# A minibinder against a bacterial four helix bundle protein

The target was a bacterial four helix bundle protein.

Target sequence: MLKSFRELEVWQKAHVVVLDIYRITDSFPERERFGITAQLRRAGASVPANIAEGFARRTTREFLQSLAVANGSLEETRYFLLLSRDLRYLRAPDYEKVERQCDSVAQMLAALSRSLANRSRAVSETRVAGRGSRVATAANKETKGR

Starting minibinder: SDEEIAQLAKMSLKQLAKLLQKLEKREAEGEDDEDLEQRIFQTFIIFVQRLMRLHPDLSPDEIADVADAFIDAPSGSPEGQAYYESYVQ

In silico complex, binder last:
Amino acid sequence: MLKSFRELEVWQKAHVVVLDIYRITDSFPERERFGITAQLRRAGASVPANIAEGFARRTTREFLQSLAVANGSLEETRYFLLLSRDLRYLRAPDYEKVERQCDSVAQMLAALSRSLANRSRAVSETRVAGRGSRVATAANKETKGR
Amino acid sequence: SDEEIAQLAKMSLKQLAKLLQKLEKREAEGEDDEDLEQRIFQTFIIFVQRLMRLHPDLSPDEIADVADAFIDAPSGSPEGQAYYESYVQ
């Protein structure tokens, strides 16, 4: 079976963000070990983890749900990065680099989510297919992909 | 599986779209096969991923519109190709 979430560019870019988060947070104050350091690492790691989990579920509907969770975790990550900069734990150049990487991941998540959602709606509504595609059987199959 | 994903990764956008049209036609004709559903899912994701890589300047909405237009055009239709070209200049 497929173990190839590694073939997904959105996963690859999210994984690099996580590696960078571990690198930059390694220099954070020890008092933040269970504070911002832990929160930023957790939120960051949740992004590629949810992408991988959703891809393994084999349905469009479940993948869409997982992408939405990944996007939420990414926004949480972006908040903690901003907070880390404003608290001066993170230098501005490092913040800007990782923020650009986060933005790239956000764009890819949005493109995938919208494309998958459009595909499910387009197949359901426009029904170009041959015989029977707009009949109950075709409609039932379409809803499985949502 | 791993071999299928590797093959999909080597296909052009046009080849991926034709494969999707074929698979979706089988699904529309009543084939209720979990393997078919999985192939459609994976092929579409790879197609969108390829589109994003080739056109990093398109917004998420533009990517979604181009993907649908390119795949939904009748097989060999110039309309889908023309729509794609209007976005990528």

All structures and effects on binding described here came from computer modelling, not from experiment.

## Along the binder's first three helices

The first variant combined E27L and Q49D. The binder's E27, in helix 2, had no steady partner, while Q49, in helix 3, lay against target L8 and E9 and hydrogen-bonded to the backbone of E7 and E9. The pair was computed to be favorable and became the working design. L27 reached target R127, and D49 kept the neighbors of Q49 but bonded to the backbone of E9 and V10. These residues sit near the start of a target helix, where exposed backbone NH groups can welcome a short, negative side chain. Either swap could have supplied the gain.

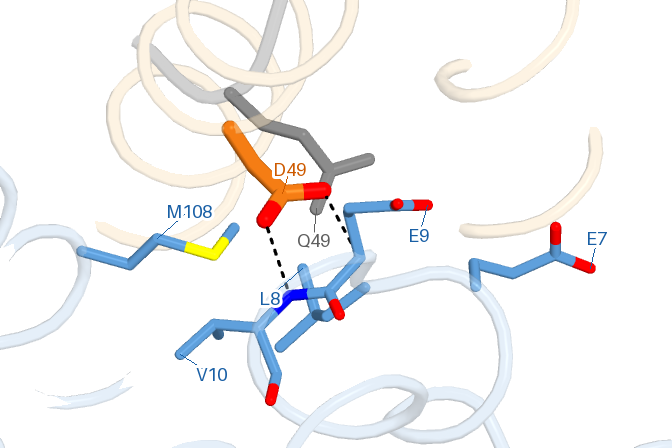
Q49D beside target E7, L8, E9, V10 and M108, with the old side chain in gray, the new one in orange and target residues in blue. The close-ups each come from a single predicted structure, whose polar contacts are dashed; the discussion ignores those that don't recur across predictions.

Next came E24S with Q42W. Binder E24 had formed a salt bridge with target R119 and touched V123, and Q42 had rested on target F55 while bonding to its backbone. The computed effect was neutral, so neither swap was kept. S24 made no steady contact, and W42 stayed on F55 without the hydrogen bond. The larger ring may have offset the losses, or the lost bonds may have mattered little.

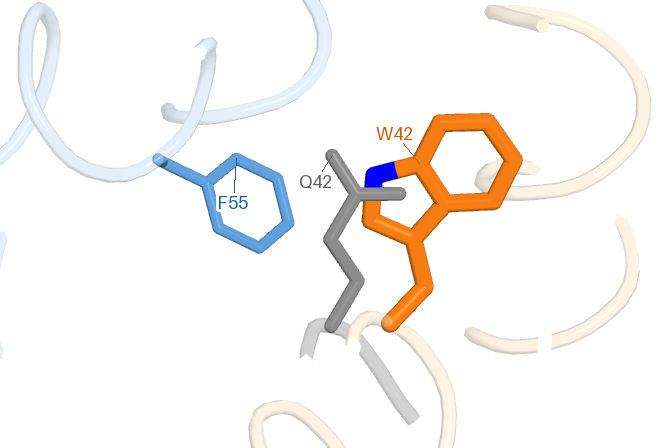
Q42W next to target F55.

D2F and E34V replaced two acidic binder residues: D2 had bonded to the backbone of target S4, and E34 had formed a salt bridge with target R58. This variant also came out neutral in the calculation. F2 only grazed target M1, while V34 still lay against R58. Neither polar contact appeared essential at this stage.

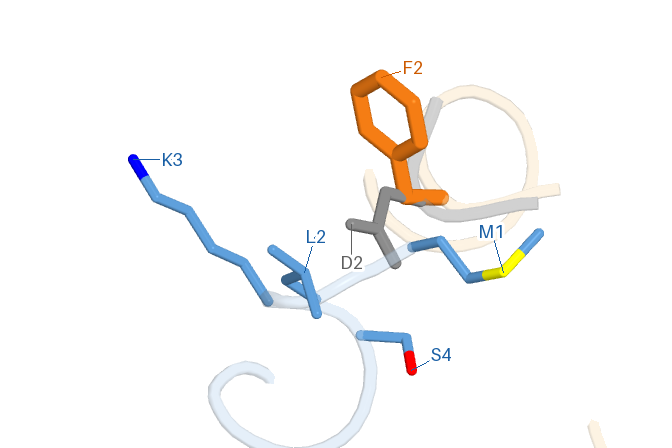
D2F with target M1, L2, K3 and S4.

A9F and I45A enlarged one side chain and trimmed another. In helix 1, A9 had touched target E7; in helix 3, I45 had sat among target L8, F55, F63, L112 and L116. Together the swaps were computed to be favorable, and both joined the working design. F9 spread across target S4, E7 and L8, whereas A45 scarcely reached the hydrophobic patch. Binder D2 also gained hydrogen bonds to target S4. The added surface of F9 may have helped, or the smaller A45 may have let the helices settle, but the two were not tested separately.

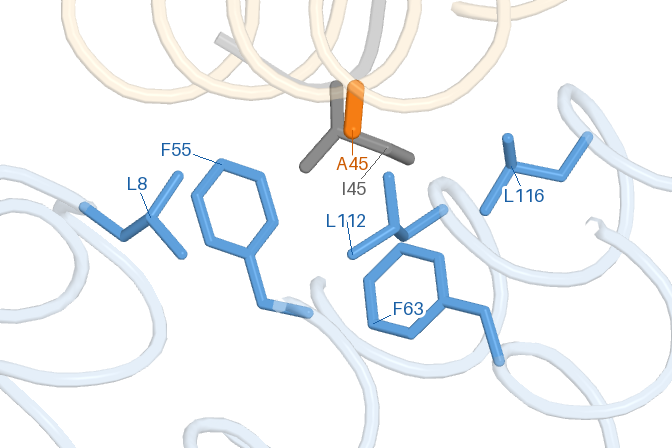
I45A among target L8, F55, F63, L112 and L116.

The same positions then received F9M and A45R, replacing the ring on target S4, E7 and L8 and the alanine near F55, F63 and L112. No clear change was computed, and the working design stood. M9 touched target E7, L8 and F55, while R45 lay along F55, F63 and L116 and bonded to the F55 backbone. Arginine's long carbon chain probably suited the patch, yet filling this space again brought no net benefit in this pairing.

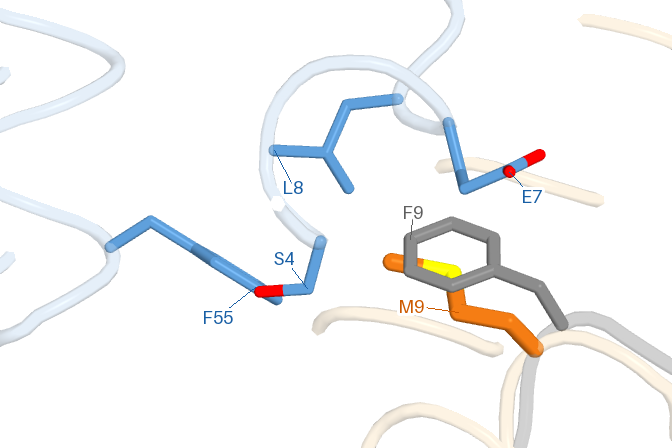
F9M near target S4, E7, L8 and F55.

## Around target L8, E9 and V10

L27E and D49S were tried together. Binder L27 had been lying against target V123 and R127, and D49 against L8 and E9, with its backbone bonds to E9 and V10. The combination was computed to be unfavorable and was dropped. E27 hardly reached R127, S49 kept the bond to E9 but not V10, and the binder shifted on the target. A weaker hold on the backbone and the loss of leucine's nonpolar contact were both plausible causes.

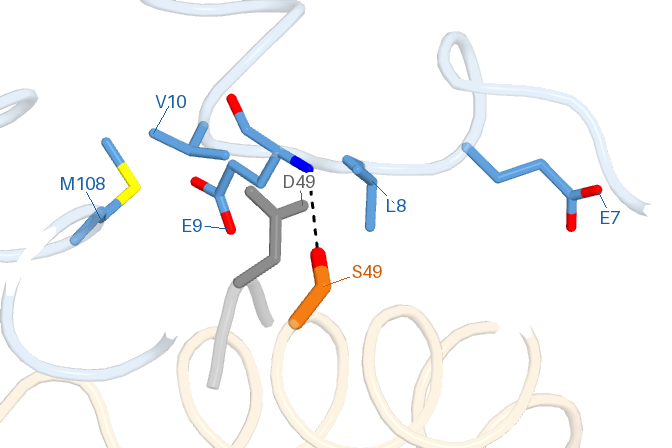
D49S with target E7, L8, E9, V10 and M108.

Another variant paired D2W with D49F. Binder D2 had by now been touching target L2 and bonding to K3 and S4, and D49 had held the E9 and V10 backbone. The model judged these swaps unfavorable. W2 found no steady partner. F49 touched target L8, E9, V10, M108 and L112, but its ring could not replace the hydrogen bonds. Broader contact apparently did not repay the polar interactions lost at the two positions.

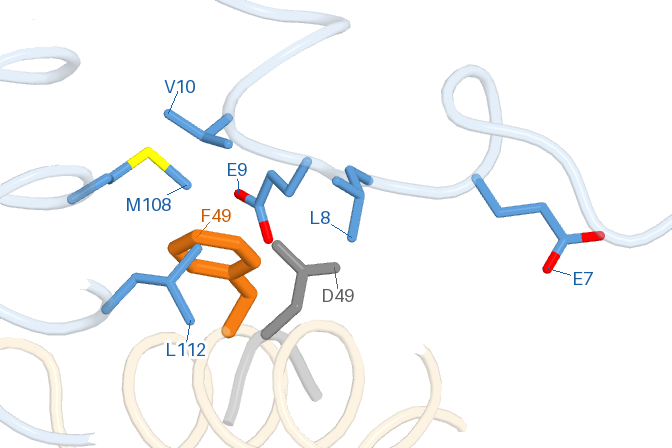
D49F among target E7, L8, E9, V10, M108 and L112.

D49R reversed the charge of the aspartate bonded to target E9 and V10, and came with S75H at a binder loop position that had no steady contact. This variant was computed to be strongly unfavorable. R49 merely brushed target E7 and E9, H75 stayed clear of the target, and binder D2 lost bonds to target S4. D49R was the likelier cause. Although nearby glutamates might seem to invite a positive charge, the site probably called for a compact hydrogen-bond acceptor, a role arginine cannot fill.

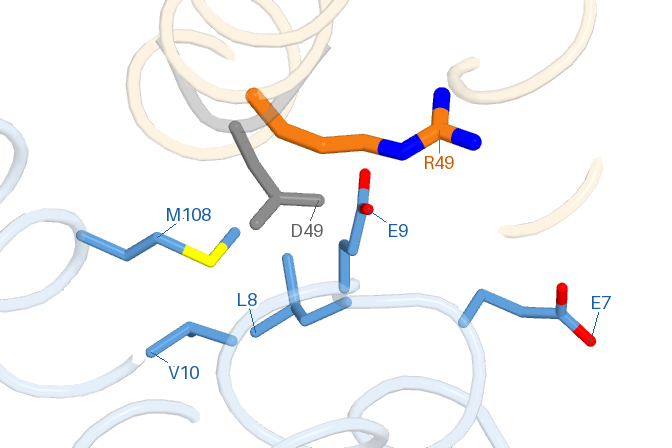
D49R beside target E7, L8, E9, V10 and M108.

R53K and S75G followed. Binder R53, one helical turn beyond D49, had leaned on target E9, while S75 had no lasting partner. The prediction was essentially unchanged, and neither swap was adopted. K53 touched E9 much as arginine had, consistent with an exchange between long, positive side chains, and G75 made no steady contact.

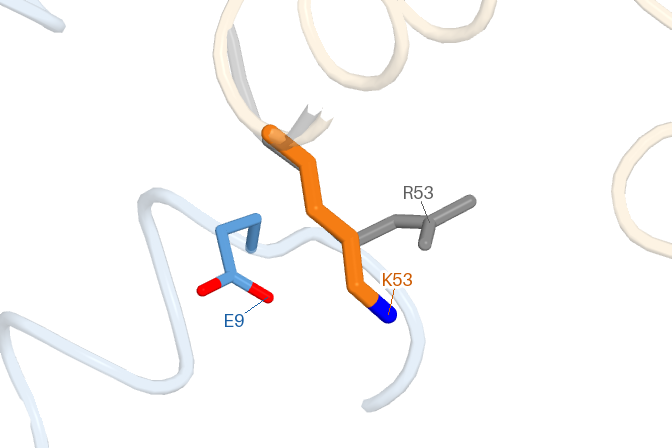
R53K next to target E9.

## Binder helix 4 and the edges of the interface

Q38D and P60I altered separate regions. Binder Q38 had bonded to the backbone of target A56 and R57 and rested against R58; P60, in helix 4, had covered target Q107, A110, A111 and R114. The computed outcome was unfavorable. D38 lost the backbone bonds and only skimmed R58 and T59, while I60 retained just A110 and A111. Aspartate is shorter than glutamine and lacks its donor group, which could explain the missing bonds, though either swap may have carried the cost.

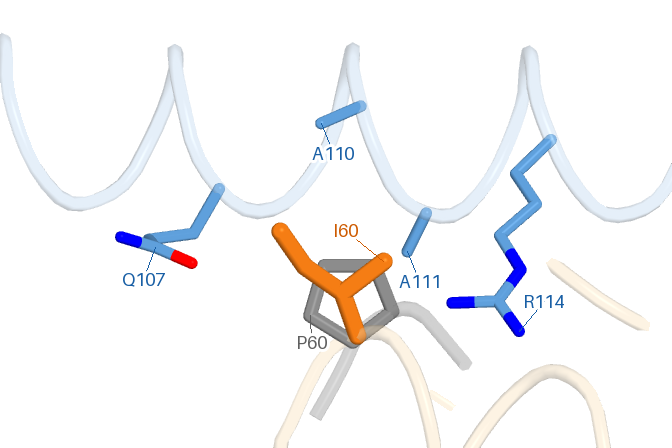
P60I facing target Q107, A110, A111 and R114.

With R53M and S75D, the binder gave up the positive charge beside target E9 and gained a negative one at the unengaged loop position. The pair was computed to be neutral. M53 touched target E9 and K13, and D75 found no steady partner. This suggested that position 53 did not need a charge.

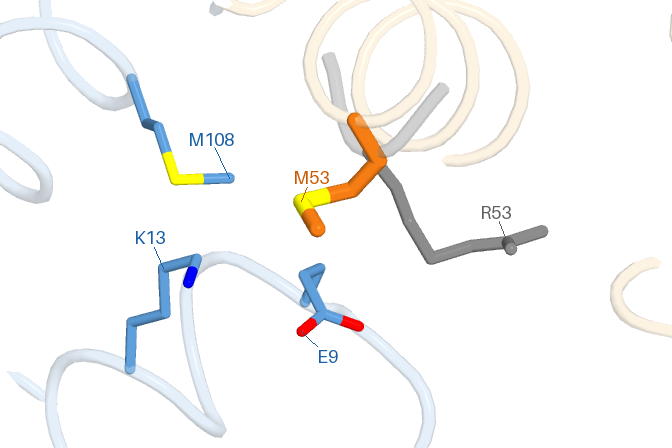
R53M with target E9, K13 and M108.

R53Y replaced the same arginine on target E9, this time alongside A73V in a binder loop with no steady contact. Again the model registered no real difference. Y53 lay against E9 and V73 remained off the interface. Binder D2 lost several contacts, hinting that these were dispensable.

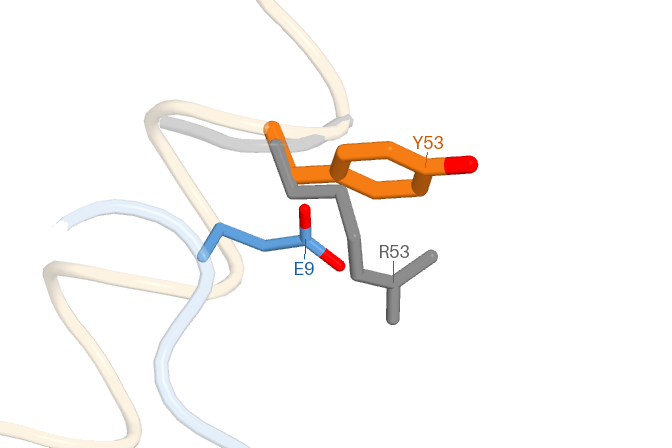
R53Y against target E9.

## Facing the target helix from Q107 to R127

L27F and F44Y put larger side chains where binder L27 had touched target V123 and R127 and F44 had rested on S115, L116 and R119. Their joint effect was computed to be neutral, leaving the working design as it was. Both new residues kept those neighbors, and the binder backbone at positions 27, 30 and 31 gained hydrogen bonds to R127. Such bonds at the rim must compete with water, which may explain the lack of benefit.

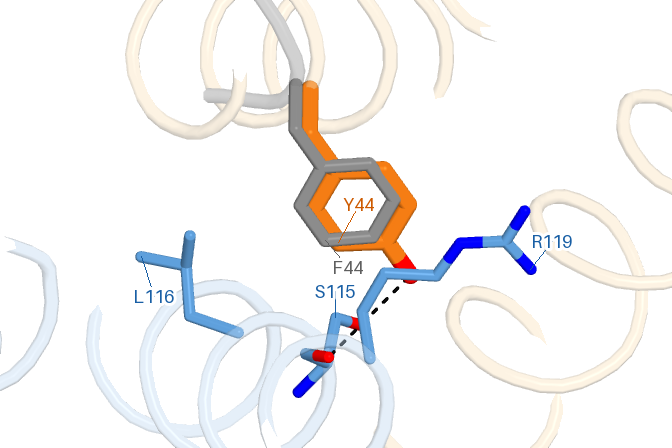
F44Y beside target S115, L116 and R119.

E24K and F44L came next. Binder E24 had paired with target R119 and touched V123, and F44 had spanned S115, L116 and R119. This combination proved unfavorable in the calculation. K24 had no steady contact, and L44 kept L116 and R119 but lost S115. Since serine had been tolerated at position 24, repulsion between lysine and R119 was a better explanation than the missing salt bridge alone, although F44L could have contributed.

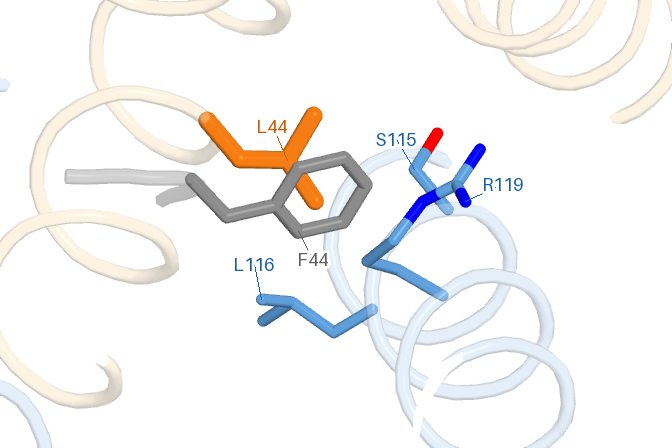
F44L near target S115, L116 and R119.

R53N and P60D replaced the arginine on target E9 and the proline over Q107, A110, A111 and R114. A neutral result was computed, and both were set aside. N53 still touched E9. D60 lost Q107 but formed a salt bridge with R114, perhaps an even trade.

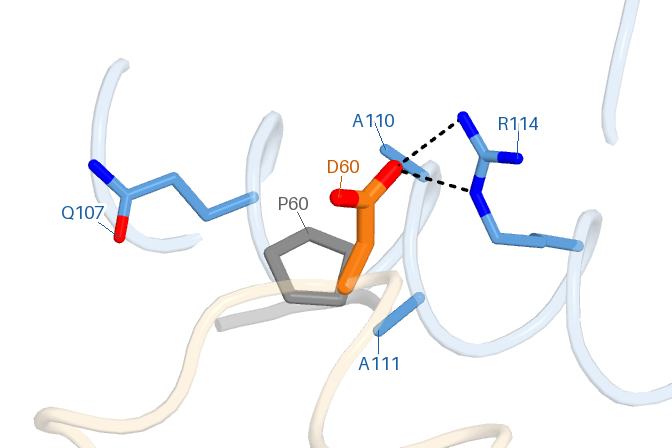
P60D with target Q107, A110, A111 and R114.

F44L was then combined with P60V, changing the ring on target S115, L116 and R119 and the proline spanning Q107 to R114. The computed effect was negligible. L44 again lost S115, and V60 kept Q107, A110 and A111 but not R114. Leucine's tolerance here pointed toward E24K as the earlier liability. Likewise, the tolerance of valine and aspartate at position 60 cast more suspicion on Q38D than on P60I, without settling the matter.

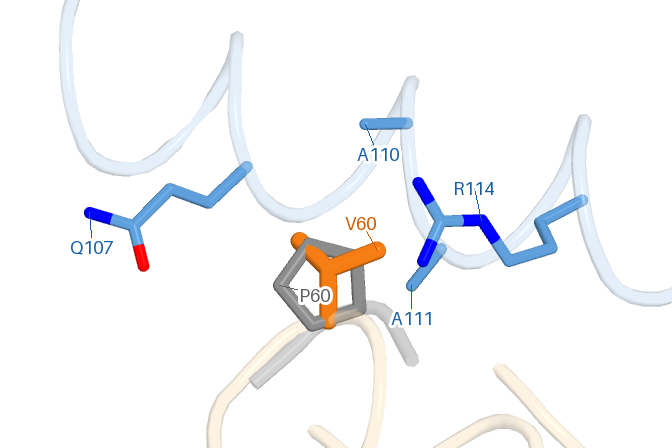
P60V facing target Q107, A110, A111 and R114.

## What this target wants from a binder

The best design carried A9F, E27L, I45A and Q49D. It was computed to be far more favorable than the start, with a confidently predicted interface.

Final minibinder: SDEEIAQLFKMSLKQLAKLLQKLEKRLAEGEDDEDLEQRIFQTFAIFVDRLMRLHPDLSPDEIADVADAFIDAPSGSPEGQAYYESYVQ

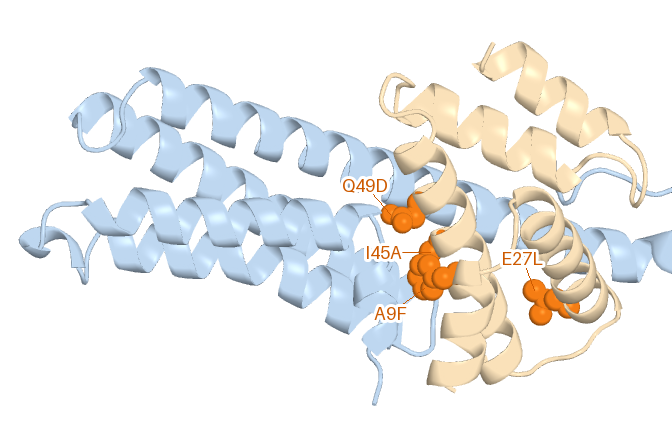
The whole final complex, with the target in pale blue, the binder in pale orange and side chains that differ from the start as orange spheres.

The predictions most clearly favored aspartate at binder position 49, accepting hydrogen bonds from the backbone of target E9 and V10. Variants with serine, phenylalanine or arginine there all fared worse, though each carried a second swap. The models also favored a sizable nonpolar residue at position 9, by target E7 and L8, and at 27, by V123 and R127. Position 44 accepted phenylalanine, tyrosine or leucine against target L116 and R119, while 45 did not need to be bulky.

Other contacts were present from the start but never varied, so their importance remained untested. Binder F41 lay against target F55, F63 and the loop between them, V48 and M52 covered the stretch from M108 to S115, and D61, D68 and D72 paired with R114 or R119.

Binder positions 53 and 75 appeared permissive, and 60 fairly so. The predictions favored keeping Q38 on the backbone of target A56 and R57, avoiding a positive charge at 24 near target R119, and above all keeping bulky or positive side chains out of position 49.